A binder for this site on competence protein ComFB, from Gammaproteobacteria, faced a mixed surface. Leucine, valine, methionine and phenylalanine side chains, which favor burial, lay among acidic and basic groups, which cost energy to strip of water unless they find polar partners. The starting design was a helical minibinder of 89 residues.

Target sequence: MLLHAGRRRDQLPAGVDSIHNYYELQVLDEIAQRSERALEDADFMADVACVALNHLPPRYIRHDVDMSFFLSPQEQEEMQEKVRKSVKEAIKYVLKREEENHES

Starting binder sequence: MSVEELERRLRRIFRENFRKLLRRFGIDDERSERYRRFRRFLRDEMDDYTDYLLERYEEHGKSIDPERLLDNYEERMRQMAVYFYVKFR

Folding the sequences together gives this model.
């Protein structure tokens, strides 16, 4: 779990517990912006997210904010565009896979 | 910008965006358990994030554009809200 729901407010993730894929939250947010179905269908959300994350380069980081301070605004936009493109293609892929499964 | 002013702006962003997120997800019954869980989750997560951002700003203030921190906060809040909505329907 990358999110620390229910943790005490005065504690921050540390060490190995702070390691997460930079793209996970961004992917979920992007899917939610493009697909109302994903907000209502947890399996569809998960299928799309997995496909999108597998097409993004692995970016394991300790904190999202640390990444922001190292990136220029241009680099930040480039990474956001990678997320947008990956999510767009993932939605297409999952929908096509569903269509093929129903036809078989 | 002082640390105190940045904190006030972050709290304002939270209040404004919290209302928008409630409308987006249709969580409009303030007496409901879903509303209470959503508010508690998002407040706890964003309070932790506020502490982190203020610490970074205090350490690096002149080299950090505070508008970038405000934008980052708003983006993170939306991301956390989506996470809650899909995970804890």
């Amino acid at each position: 779990m990358l999110l620390h729901a229910g943790r005490r407010r005065d504690q921050l993730p540390a060490g190995v517990d702070s390691i997460h894929n930079y793209y996970e939250l961004q992917v979920l947010d992007e899917i939610a912006q493009r697909s109302e179905r994903a907000l209502e269908d947890a399996d569809f959300m998960a299928d799309v997210a997995c496909v999108a994350l597998n097409h993004l380069p692995p970016r394991y980081i300790r904190h999202d904010v640390d990444m922001s301070f190292f990136l220029s605004p241009q680099e930040q936009e480039e990474m956001q565009e990678k997320v947008r493109k990956s999510v767009k293609e993932a939605i297409k892929y999952v929908l096509k896979r569903e269509e093929e499964n129903h036809e078989s | 910008m002082s640390v105190e002013e940045l904190e006030r702006r972050l709290r304002r962003i939270f209040r404004e965006n919290f209302r928008k997120l409630l409308r987006r997800f249709g969580i409009d019954d303030e007496r409901s358990e879903r509303y209470r869980r959503f508010r508690r989750f998002l407040r706890d997560e964003m309070d932790d994030y506020t502490d982190y951002l203020l610490e970074r700003y205090e350490e690096h203030g002149k080299s950090i554009d505070p508008e970038r921190l405000l934008d980052n906060y708003e983006e993170r809040m939306r991301q956390m809200a989506v996470y809650f909505y899909v995970k804890f329907r």

All structures and binding effects described here were computed, and none was measured. Each round made its replacements in the baseline, the best design up to that point.

## Round 1

Following E45H, R68Y and N72F, the binder was predicted to bind more weakly. Its R68 had hydrogen-bonded to the backbone of target L71 and rested against P73, its N72 had hydrogen-bonded to target S68, and its E45 had no lasting contact. The variant could not be placed reliably, so its contacts were unknown, but the aromatic rings may have suited this polar patch poorly.

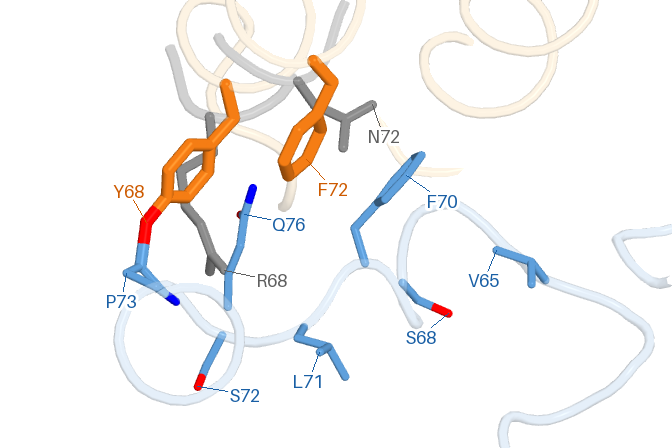
Binder R68Y and N72F near target S68, L71 and P73, with old side chains gray, new ones orange and target residues blue. These views use one predicted model apiece and draw its polar contacts as dashes; the text goes by what most predictions agree on, which may be fewer bonds.

## Round 2

In the R24H, K87W and R89W variant, the modelled hold on the target was weaker. Binder R24 and R89 had donated hydrogen bonds to the target backbone, R24 at A32 and R89 at A38 and L39, while K87 had no regular partner. Rigid rings cannot copy arginine's flexible reach, a possible explanation, although no trustworthy pose emerged.

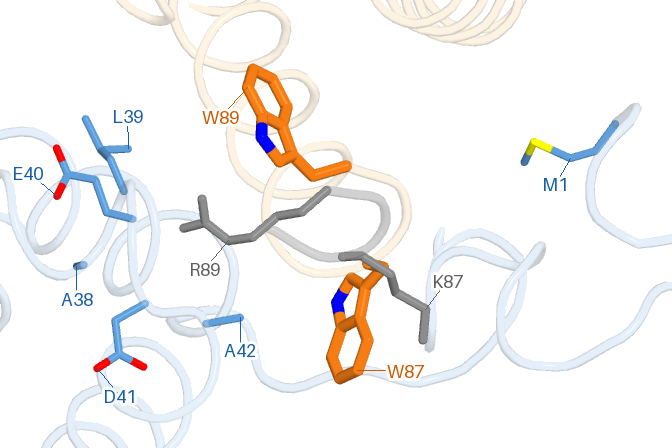
Binder R89W and K87W with target M1 and A38 to A42.

## Round 3

Adding R68F and R76Y was expected to weaken binding. Phenylalanine could not supply binder R68's hydrogen bond to target L71, and R76 had only grazed target L25 and D64. With the placement uncertain, neither replacement could be singled out.

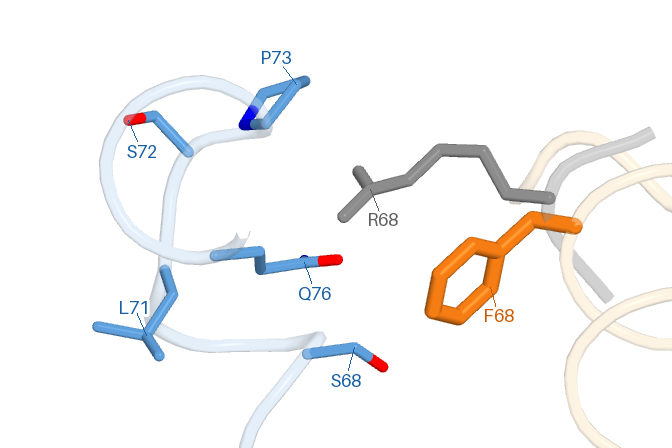
Binder R68F beside target S68, L71, P73 and Q76.

## Round 4

With R24L, K87E and R89I, predicted binding fell. Aliphatic side chains could not make the binder arginines' hydrogen bonds to target A32, A38 and L39, and position 87 reversed its charge. Again there was no dependable pose in which to check the consequences.

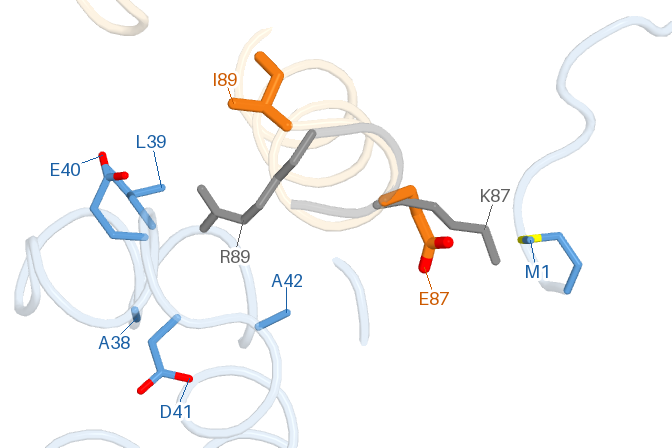
Binder R89I and K87E near target A38 to A42, with the variant laid onto the earlier design's pose.

## Round 5

The D48E and R68F variant had a weaker computed hold. Binder D48, which had lain against target R9, grew by one carbon, while position 68 lost its hydrogen-bond donors. The new contacts could not be resolved, and the starting design remained the baseline.

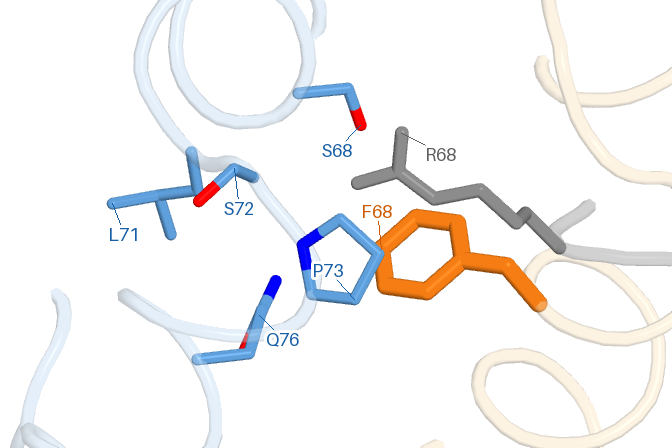
Binder R68F with target S68 and L71 to P73.

## Round 6

Adding I64G and V86I was predicted to make binding far tighter. Binder V86 had touched target M45, and the longer isoleucine reached L28 as well, plausibly filling this nonpolar patch better. Glycine largely gave up the contact between binder I64 and target F69, but may have freed the loop.

The pose also shifted. Binder D48 met target L12, binder D51 formed a salt bridge with target R9, and binder Y52 reached target D66, while binder V82 left target L28. The credit could not be divided, and both replacements entered the baseline.

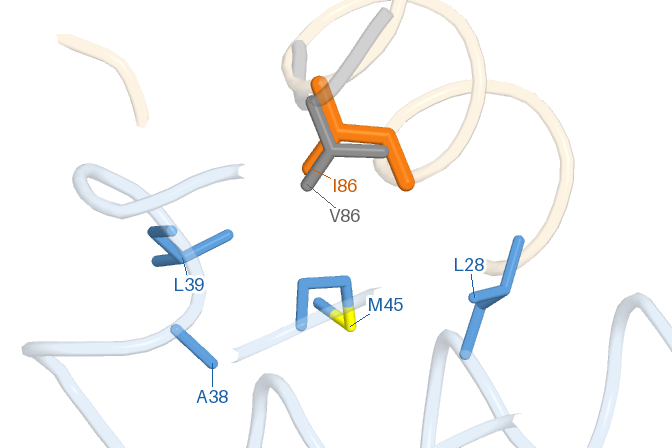
Binder V86I among target L28, A38, L39 and M45.

## Round 7

Following Y49L and L53Q, modelled binding was far weaker. Both original binder residues had covered target V65, and L53 had also touched F69. Leucine 49 made no lasting contact, glutamine 53 only brushed F69, and binder D51 lost its salt bridge to target R9. A shorter side chain and a polar one probably left this hydrophobic patch poorly covered.

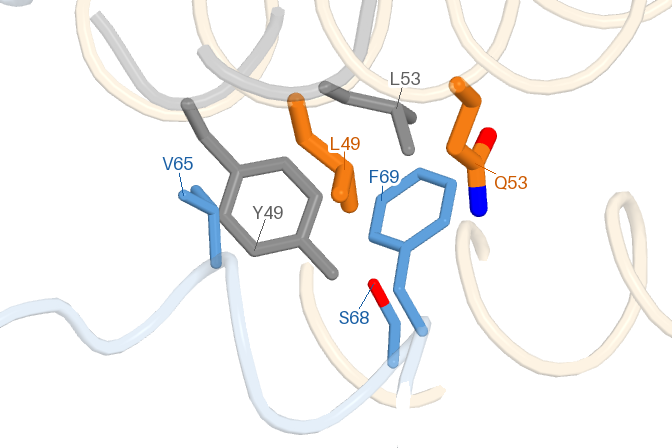
Binder L53Q and Y49L near target V65, S68 and F69.

## Round 8

In the D51G and Q79T variant, the predicted hold was much weaker. Glycine removed the binder's acid facing target R9, and threonine shortened a side chain that had lain across target L25, Q26 and D29. Both also favor helices less than the residues they replaced. Without a reliable pose, these remained possibilities.

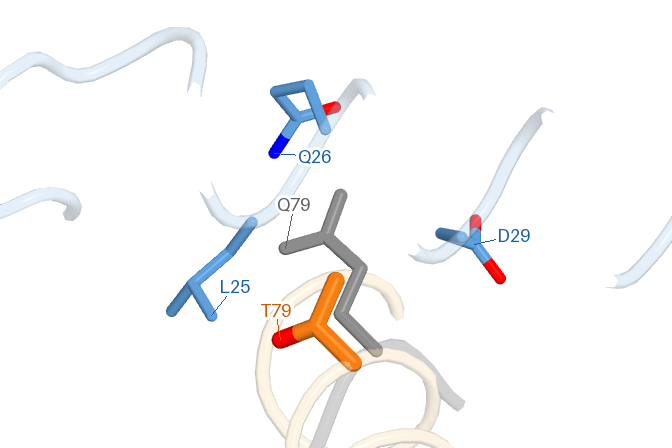
Binder Q79T beside target L25, Q26 and D29.

## Round 9

Adding Y52R, G64P and R76Y was expected to tighten binding. At binder position 52, arginine stayed against target H63 and V65 but hydrogen-bonded to H63, where tyrosine had bonded to D66. Proline 64 restored contact with target F69 and may have stiffened the loop. Tyrosine 76 traded a salt bridge with target D64 for packing against D64 and L25.

Binder D47 also paired with target R9 and binder V82 regained target L28, although binder R89 lost a salt bridge to target E40. All three replacements were carried forward. R76Y had fared differently in round 3, with another partner and baseline.

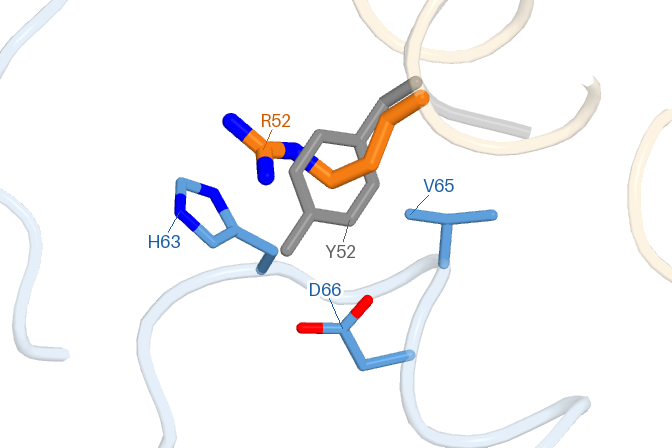
Binder Y52R beside target H63, V65 and D66.

## Round 10

With E75P and Y76F, the binder was predicted to bind more weakly. Its position 75 lost a hydrogen bond to target Q80, and position 76 kept target D64 but left L25. Despite new contacts elsewhere, binder D47's salt bridge to target R9 and binder R52's hold on target H63 disappeared. Proline lacks a backbone NH and may have distorted the third helix.

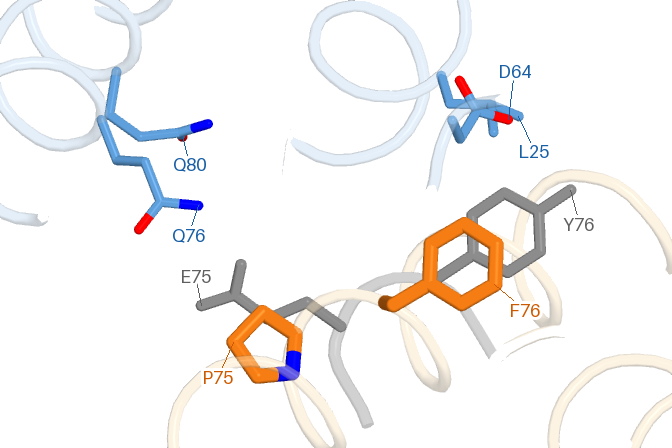
Binder Y76F and E75P with target L25, D64, Q76 and Q80.

## Round 11

In the E75V and F88N variant, the modelled hold was about unchanged, so the baseline stayed. Binder position 75 again lost its bond to target Q80, and asparagine 88 only skimmed target A5, where phenylalanine had rested. Neither contact seemed essential, which pointed to proline or Y76F as the trouble in round 10.

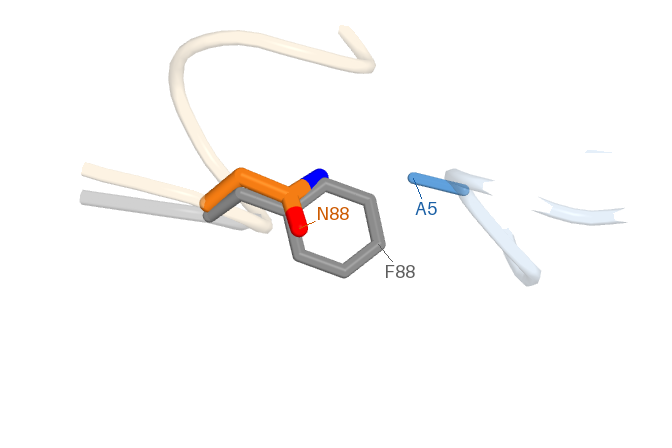
Binder F88N next to target A5.

## Round 12

Adding D47M, S63V and Y83V was expected to loosen binding. Binder Y83 had spanned target M1, A5 and L25, whereas valine hardly reached L25 and L28. Methionine 47 lost the salt bridge to target R9, as did binder D51. Valine 63 settled against target F69, but binder P64 came away from it. The lost aromatic bulk and charge pairing probably outweighed that exchange.

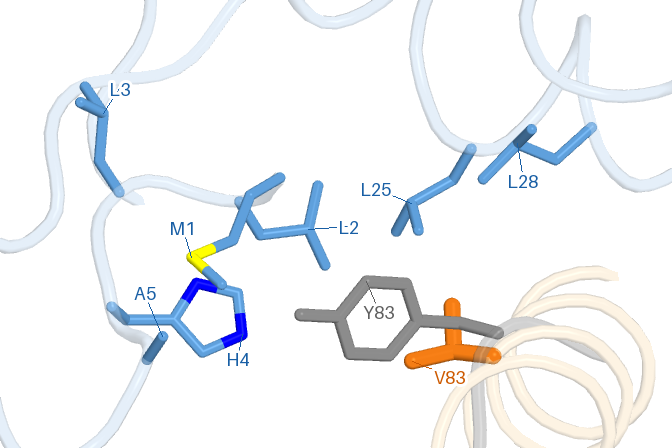
Binder Y83V near target M1, A5, L25 and L28.

## Round 13

Following D44R, R68F and I86L, predicted binding was about as strong as before, and nothing was kept. Binder position 44 left target R9, and the salt bridges from binder D47 and D51 went too. Phenylalanine 68 lay against target S68, P73 and Q76 in place of arginine's hydrogen bonds. Leucine 86 kept target M45 and exchanged L28 for L39. This packing, with a restored salt bridge from binder R89 to target E40, may have offset the losses.

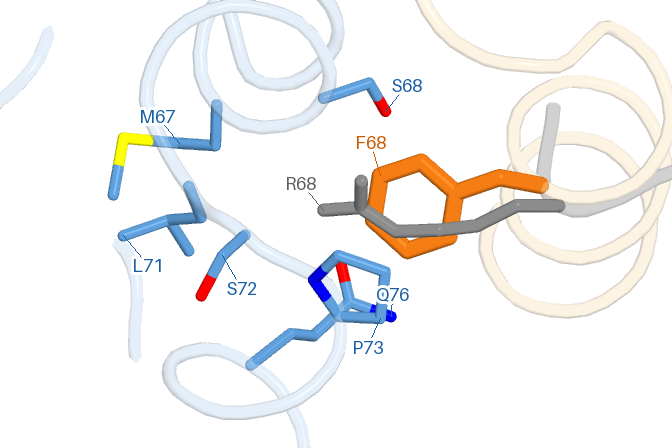
Binder R68F among target S68, P73 and Q76.

## Round 14

The R56S and R89H variant held the target about equally well in the model, leaving the baseline in place. Binder position 56 lost its salt bridge to target D66 but still touched F69. Position 89 exchanged a hydrogen bond to the backbone of target L39 for one to E40. Neither arginine appeared indispensable here.

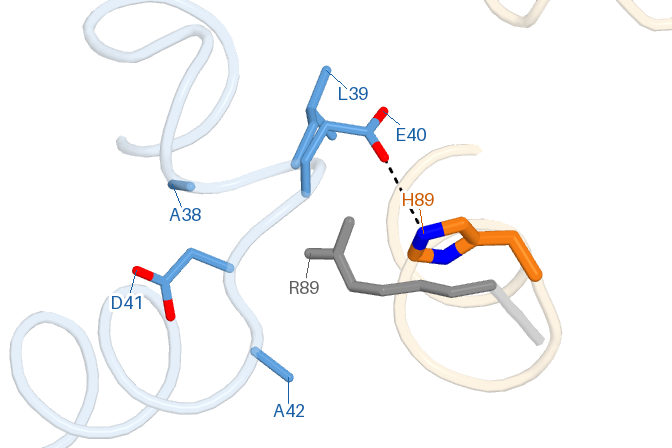
Binder R89H beside target L39, E40 and A42.

## Round 15

Adding R24E and E75R made little predicted difference, and neither was retained. Binder R24 had by now only grazed target A32 and L39, and glutamate made no steady contact. Arginine 75 merely brushed target Q76 and Q80. Binder R68 and R89 gained polar contacts, but tolerance of these charge reversals suggested peripheral positions.

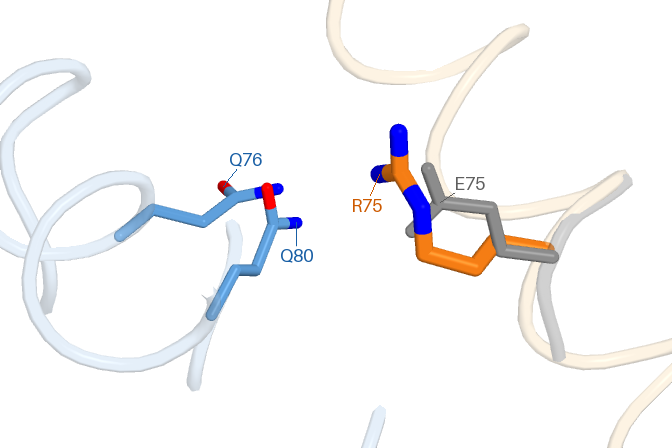
Binder E75R near target Q76 and Q80.

## Round 16

With R24F and R89H, computed binding stayed about level, and the baseline stood. The binder's new phenylalanine rested on target L39, and its histidine again hydrogen-bonded to target E40. The added nonpolar contact brought no evident benefit.

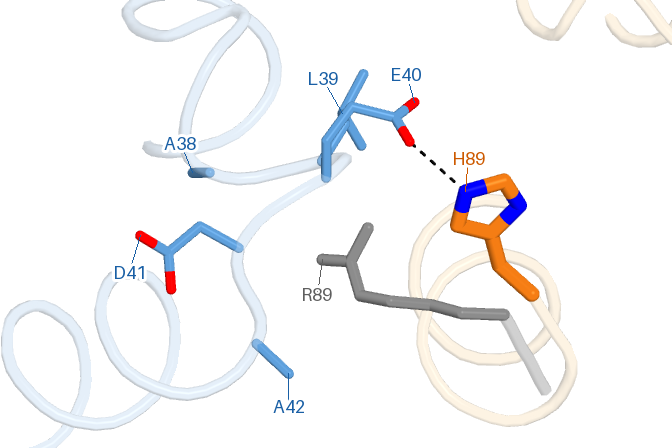
Binder R89H with target A38 to A42.

## Round 17

In the F41Q and V82K variant, the predicted hold was weaker. Binder position 41 lost only a glancing contact with target G6. Lysine 82 formed a salt bridge with target D29 but gave up valine's contact with L28. Binder E75 drew close to the like-charged D29, and binder F25, D47 and D48 lost interactions with target L39, R9 and L12, respectively. A long, charged side chain probably fitted this partly nonpolar spot badly, though F41Q may have contributed.

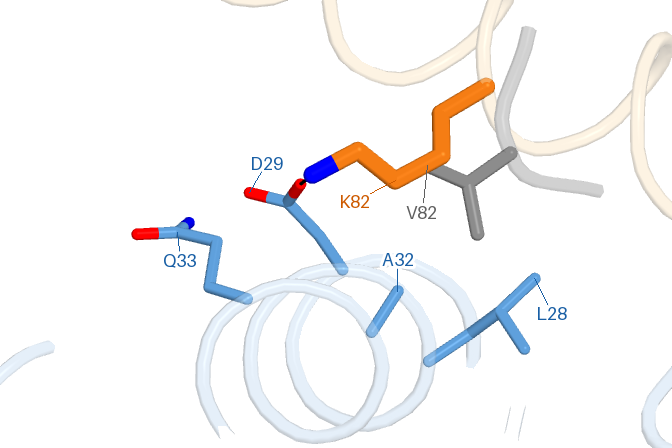
Binder V82K among target L28, D29, A32 and Q33.

## Round 18

Adding L53V, N72E and R89K was expected to weaken binding. Yet binder position 53 still touched target V65, and position 72 still hydrogen-bonded to target S68 and Q76. Lysine 89 traded the backbone bond at target L39 for a salt bridge with E40. These contacts did not explain the decline.

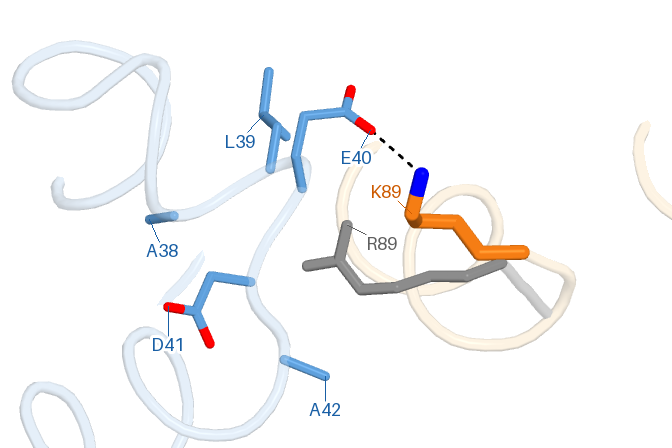
Binder R89K near target L39, E40 and A42.

## Round 19

Following R56K, H60R and E75L, modelled binding was essentially unchanged, and none was adopted. Binder position 56 kept its salt bridge to target D66, and positions 56 and 60 both stayed against target F69, so the new side chains apparently did the same jobs. Leucine 75 gave up the bond to target Q80 without evident cost.

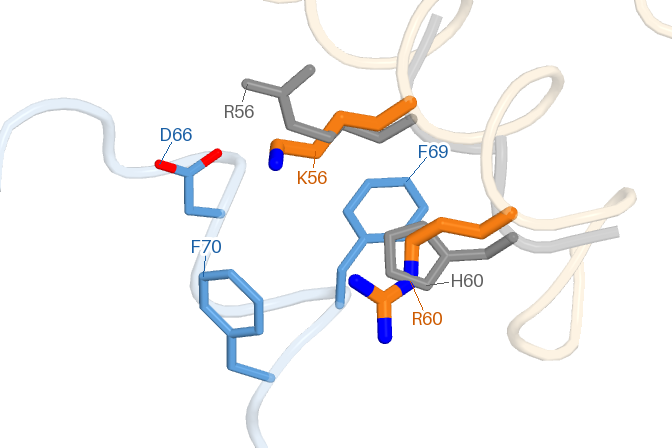
Binder R56K and H60R beside target D66, F69 and F70.

## What the predictions favored

The best design came from round 9 and differed from the start by Y52R, I64P, R76Y and V86I. Its modelled interface was confident, and its predicted binding was far stronger.

Final binder sequence: MSVEELERRLRRIFRENFRKLLRRFGIDDERSERYRRFRRFLRDEMDDYTDRLLERYEEHGKSPDPERLLDNYEEYMRQMAVYFYIKFR

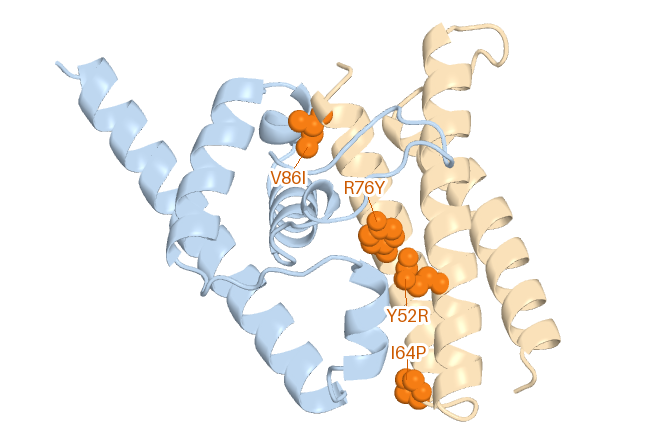
The final complex, with the target pale blue, the binder pale orange and side chains differing from the start as orange spheres.

Since replacements always came in groups, these preferences were inferences. The predictions favored covering target V65 and F69, with binder Y49 and L53 on the valine and P64 on the phenylalanine. Target L25, L28 and M45 suited tyrosines at binder positions 76 and 83, a compact nonpolar residue at 82, and isoleucine or perhaps leucine at 86, with Q79 alongside.

Around these patches, the predictions favored binder acids at 47 and 51 facing target R9, although round 13 suggested their salt bridges could be compensated for, and arginine at 52 facing target H63. Binder positions 24, 56, 60, 75 and 88 allowed more freedom, as did 89 for histidine. The changes to avoid were shrinking binder residues 49, 79 or 83, making 53 polar, charging 82, and putting glycine or proline within the contacting helices.